# Changing a minibinder against a YdhG-like protein

The target was a YdhG-like domain-containing protein from Jejuia pallidilutea.

Target sequence: MDKQRKPLSTKKPPIPSKDHKVIEDWMTNRIMPEIKPMIKEIDSLIHNSISNLNYAVKWGNAYYGTNELGWLIEVAAYDVSANIVFLNGADFEC

Starting binder sequence: MKFIIKIDAKDEDASEKFKKLITKIALKIVEKFFSFSVSKEVKKKIKELVKNGYSKITIEILIN

Every structure and every effect on binding described here was computed rather than measured.

## Step 1: K28->F and I61->T

With K28->F and I61->T, predicted binding weakened sharply. The binder's K28 had rested against target S49, while its I61 lay against target M38 and I84 and made a backbone hydrogen bond with A82. The variant could not be placed reliably on the target. Polar threonine may suit that greasy patch poorly, but either change could have been responsible. The starting design remained the template, the base for further changes.

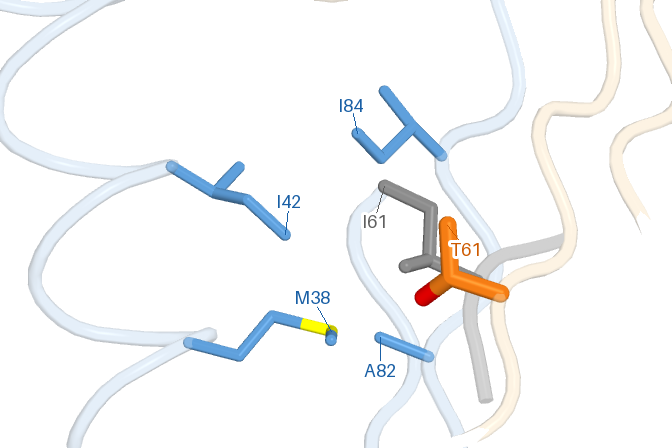
Binder change I61->T beside target M38, I42, A82 and I84, with the old side chain gray, the new one orange and target residues blue. In every panel, a dashed line is a polar contact in that particular model; only those that persist from model to model count as bonds in the text.

## Step 2: I57->R

Predicted binding strength for the I57->R variant was lower than for the template. In the binder's second strand, I57 had shared a backbone hydrogen bond with target F86; arginine kept no lasting contact. The binder shifted, and its I4, K6 and D8 paired with the target strand instead. The long, charged side chain probably did not fit the original arrangement.

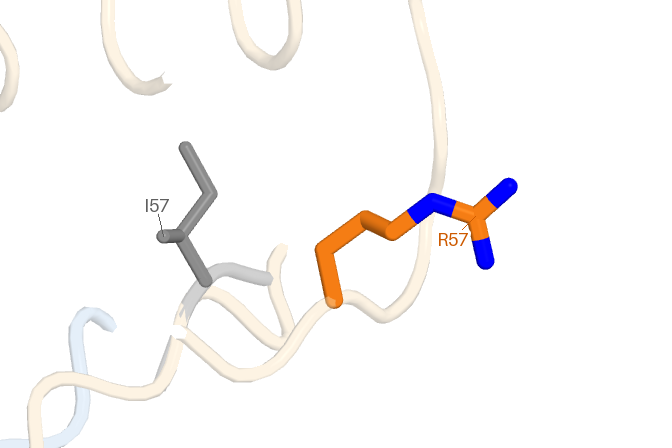
Binder change I57->R, with the old binder laid onto the new pose.

## Step 3: F33->M

Set against the template, the F33->M variant was predicted to be the inferior binder. The F33 ring on the binder's first helix had reached target M38, E41 and I42, whereas methionine met only E41. A slimmer, flexible chain apparently covered less of this hydrophobic surface.

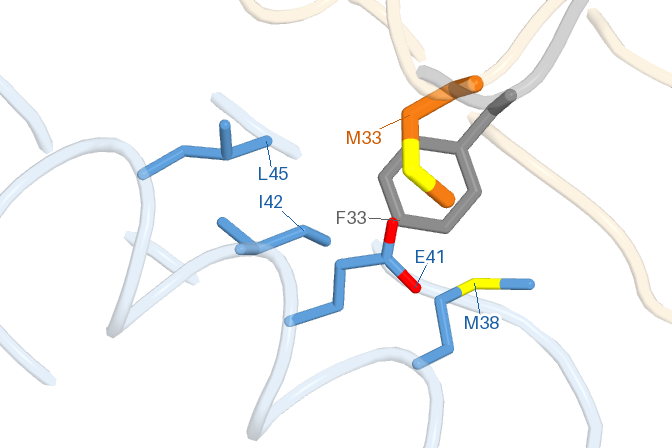
Binder change F33->M near target M38, E41, I42 and L45.

## Step 4: L21->P and K24->L

Once L21->P and K24->L were made, the binder was expected to grip more loosely than the template. Its L21 had nestled against target I50 and L72, but proline reached only L69. Leucine at 24 lost the lysine's hydrogen bond to the target S49 backbone. Proline also tends to distort helices, so either change could have hurt.

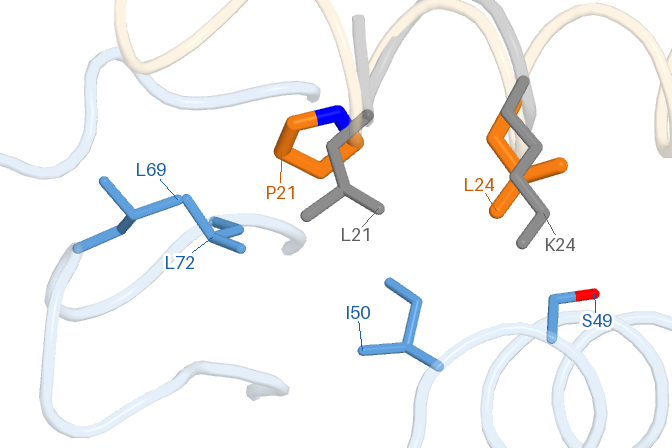
Binder changes L21->P and K24->L near target S49, I50, L69 and L72.

## Step 5: K28->N

With K28->N, modelled binding weakened. The binder's lysine had leaned on target S49, while asparagine only grazed L45 and S49. It was probably too short to bridge the gap between the helices.

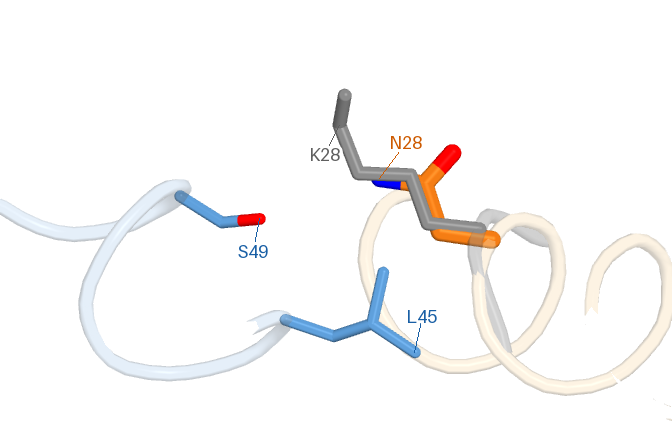
Binder change K28->N near target L45 and S49.

## Step 6: I22->W and I57->L

Predicted binding for the variant carrying I22->W and I57->L fell below the template's. The binder's W22 kept isoleucine's contact with target F86 and added L87, including a hydrogen bond to its backbone. Binder L57 retained the backbone bond to F86 and now lay against that residue too. These added contacts did not explain the decline.

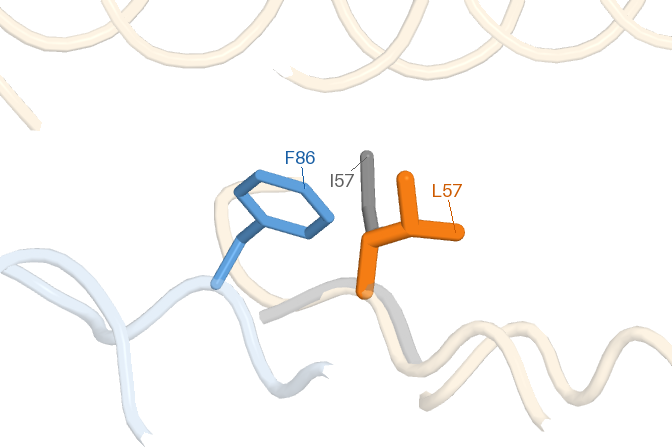
Binder change I57->L beside target F86.

## Step 7: S15->T and I59->K

The variant with S15->T and I59->K compared poorly with the template in predicted binding. The binder's loop residue S15 had merely brushed target L69, but its I59 had touched F86 and formed a backbone hydrogen bond with I84. Neither replacement held a contact, and the binder moved so that its K2 paired with target V80 and A82. As in step 2, a charge in a hydrophobic strand position was a plausible cause, though it was not tested alone here.

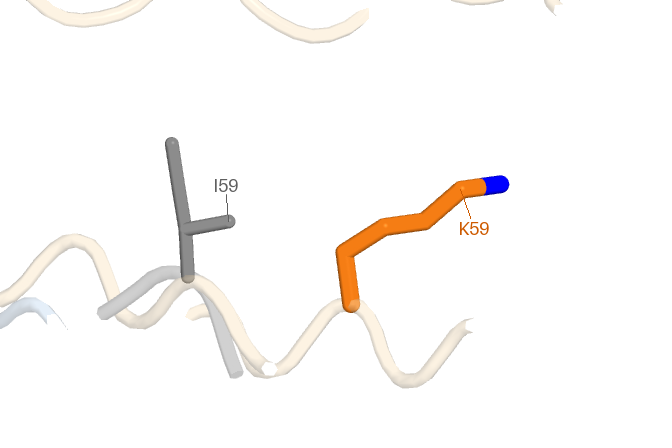
Binder change I59->K, with the old binder laid onto the new pose.

## Step 8: L21->V and F33->I

After L21->V and F33->I, the predicted grip was far looser than the template's. No dependable bound arrangement emerged. Binder L21 had covered target I50 and L72, and F33 had covered M38, E41 and I42. Shrinking both hydrophobic anchors together may have left the helix too little support.

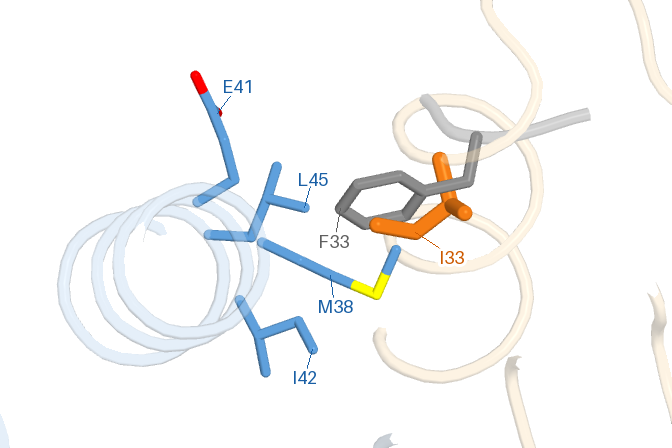
Binder change F33->I with target M38, E41, I42 and L45.

## Step 9: I63->A

With I63->A, computed binding declined. Near the end of the binder's second strand, alanine preserved the contact and backbone hydrogen bond with target V80 but no longer reached I35. This suggested that the strand needed side-chain bulk as well as backbone pairing.

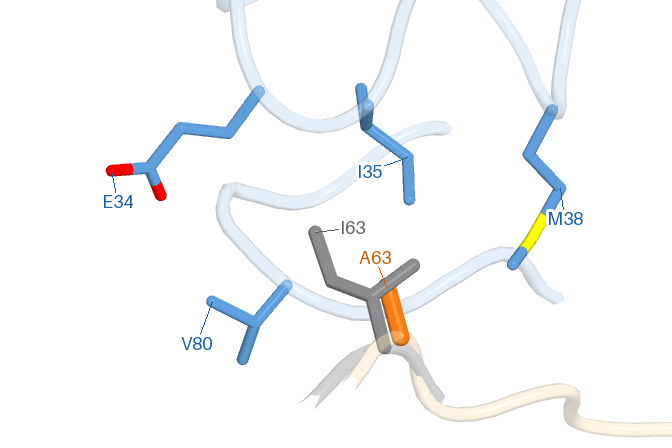
Binder change I63->A near target E34, I35, M38 and V80.

## Step 10: I25->V and E60->Q

Predicted binding strength with I25->V and E60->Q was higher than for the template. The binder's smaller V25 still met target I50 and F86 but lost I73. Its Q60 stayed against target N83 and added a hydrogen bond, which suits two amides that can each donate and accept. Binder F18 also gained target F86, and I29 gained L45. The credit could not be divided, and both changes entered the template.

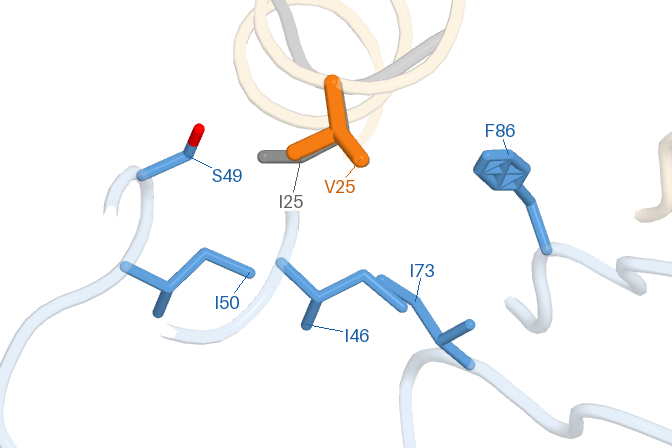
Binder change I25->V among target I46, S49, I50, I73 and F86.

## Step 11: L21->I and L62->Q

Set against the new template, the variant with L21->I and L62->Q was predicted to be superior. Binder I21 kept leucine's contacts with target I50 and L72, and nearby V25 now reached I73. Binder Q62 touched target V80 as well as the S81 that leucine had met. A better helix fit or a polar partner for serine could each have helped. Both changes were carried forward.

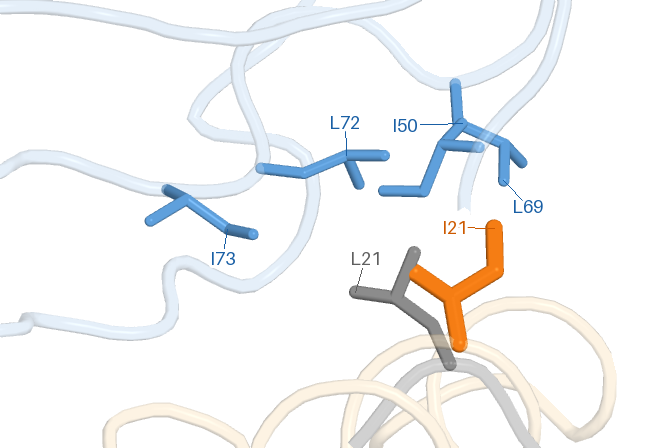
Binder change L21->I near target I50, L69, L72 and I73.

## Step 12: S55->N

Once S55->N was made, the binder was expected to hold the target less tightly. In the template, binder S55 had touched target N88 and shared a backbone hydrogen bond with it. Asparagine kept the contact but lost that bond, perhaps loosening this end of the strand pairing. Farther away, binder F3 and I29 lost target M38 and L45, respectively.

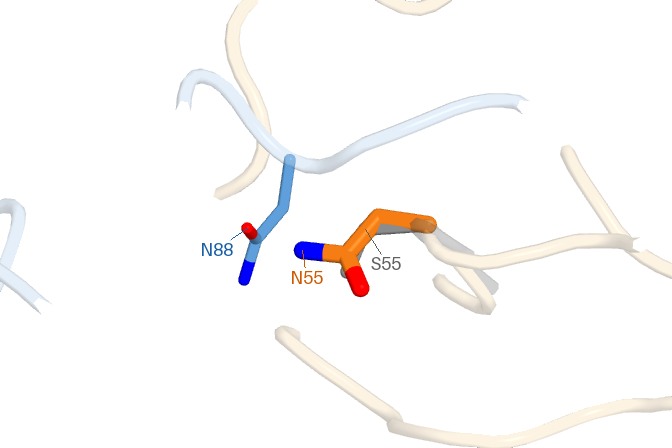
Binder change S55->N beside target N88.

## Step 13: S55->N and I61->V

With S55->N and I61->V together, predicted binding dropped steeply. Binder N55 hydrogen-bonded to target N88, though the backbone pairing was again absent. Binder V61 kept target M38 and the backbone bond to A82 but lost I84. Since S55->N alone had cost less, the extra damage pointed to valine being one carbon too short.

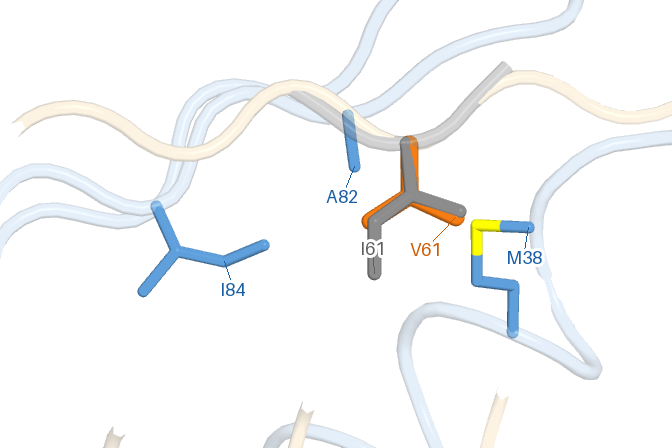
Binder change I61->V near target M38, A82 and I84.

## Step 14: D13->E and A26->G

Predicted binding for the variant with D13->E and A26->G was far below the template's. The binder's loop residue D13 had only skimmed target N88, and glutamate made no lasting contact. Binder A26 had sat against target F86, which glycine hardly reached. Removing that methyl group and making the helix more flexible seemed the likelier cause, although the changes were not separated.

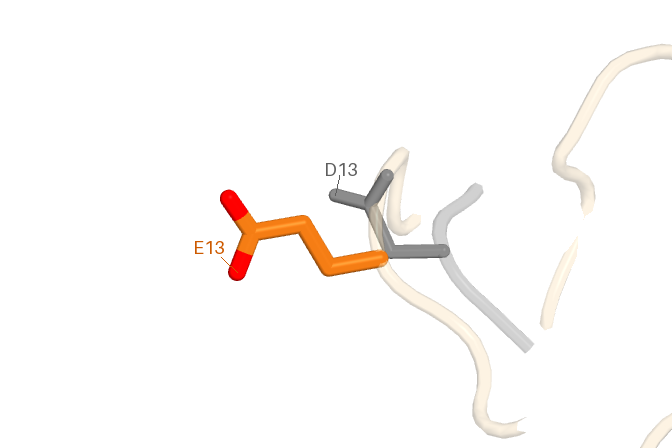
Close-up of binder change D13->E.

## Step 15: K56->D

The K56->D variant was predicted to be inferior to the template. Binder K56 had lain against target V85, whereas aspartate only brushed F86 and N88, and neighbouring binder S55 lost its backbone bond to N88. Lysine's long hydrocarbon stem probably suited valine better than a short acid that also favors strands less.

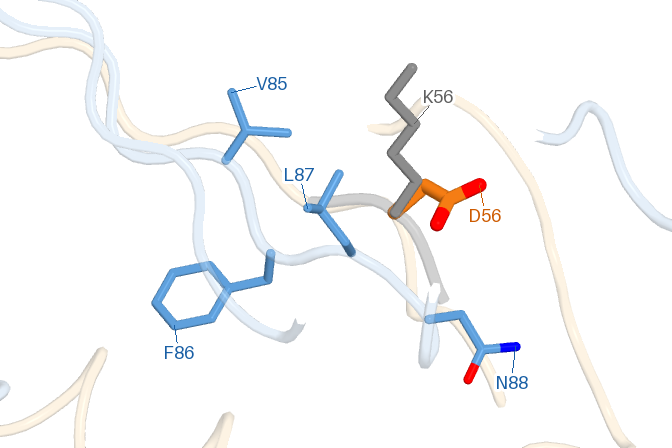
Binder change K56->D near target V85, F86, L87 and N88.

## Step 16: E12->S

After E12->S, the binder was expected to grip more tightly than the template. Neither residue at this binder loop position held a contact with the target. Distant binder I63 gained target E34, but the contacts offered no clear explanation. This variant became the template.

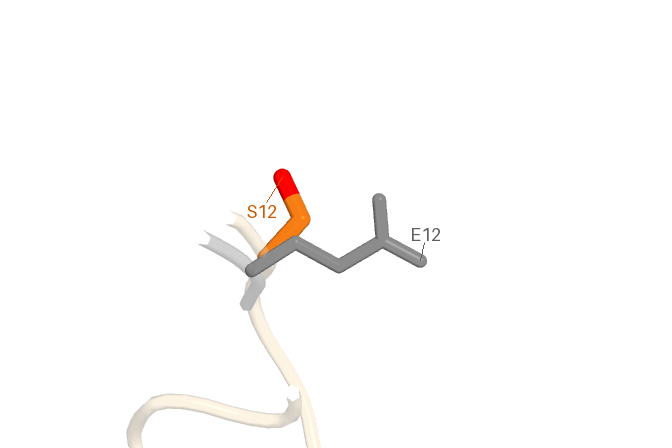
Close-up of binder change E12->S.

## Step 17: S55->N and I61->V

With S55->N and I61->V on the updated template, predicted binding weakened greatly. As in step 13, binder N55 traded the backbone pairing with target N88 for another hydrogen bond, and binder V61 lost target I84. Serine at 12 did not rescue the pair, and the template stood.

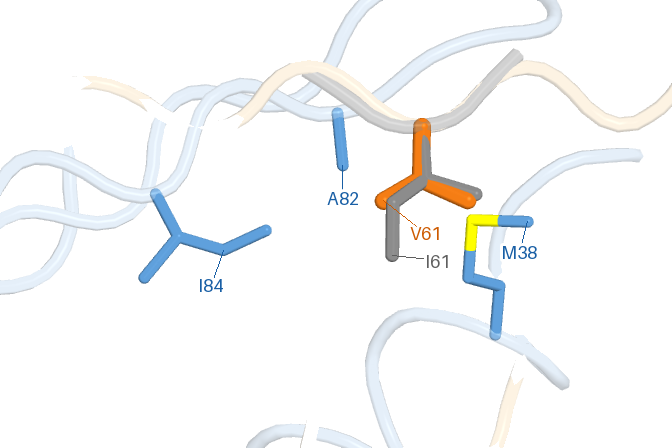
Binder change I61->V with target M38, A82 and I84.

## What the predictions favored

The best design came from step 16 and carried E12->S, L21->I, I25->V, E60->Q and L62->Q. Its modelled interface was confident, and its predicted binding far exceeded that of the start.

Final binder sequence: MKFIIKIDAKDSDASEKFKKIITKVALKIVEKFFSFSVSKEVKKKIKELVKNGYSKITIQIQIN

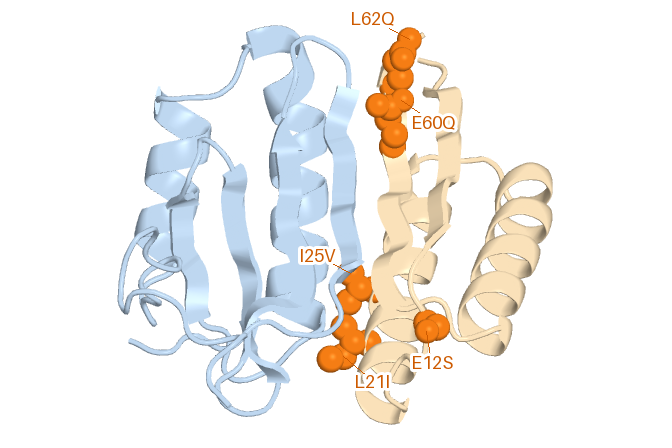
The whole final complex, with the target pale blue, the binder pale orange and side chains that differ from the start as orange spheres.

The predictions favored a binder strand whose positions 55, 57, 59, 61 and 63 paired with the backbone of target N88, F86, I84, A82 and V80. They preferred serine at 55 and isoleucine at the other four. Between these, the best design had a long-stemmed lysine at 56 over target V85, and glutamines at 60 and 62 facing N83 and S81.

On the binder helix, they favored hydrophobic I21 and V25 against target I50, L72 and I73, a small A26 against F86, and an aromatic F33 over M38 and I42. Long lysines at 24 and 28 reached target S49, while untested binder K17 and K32 formed salt bridges with target E68 and E41.

The results argued against positive charges at binder 57 or 59, shorter side chains at 28, 56, 61 or 63, and losing the ring at 33. Proline or glycine in the helix and added bulk at 22 also looked unfavorable, though each was tried only alongside another change.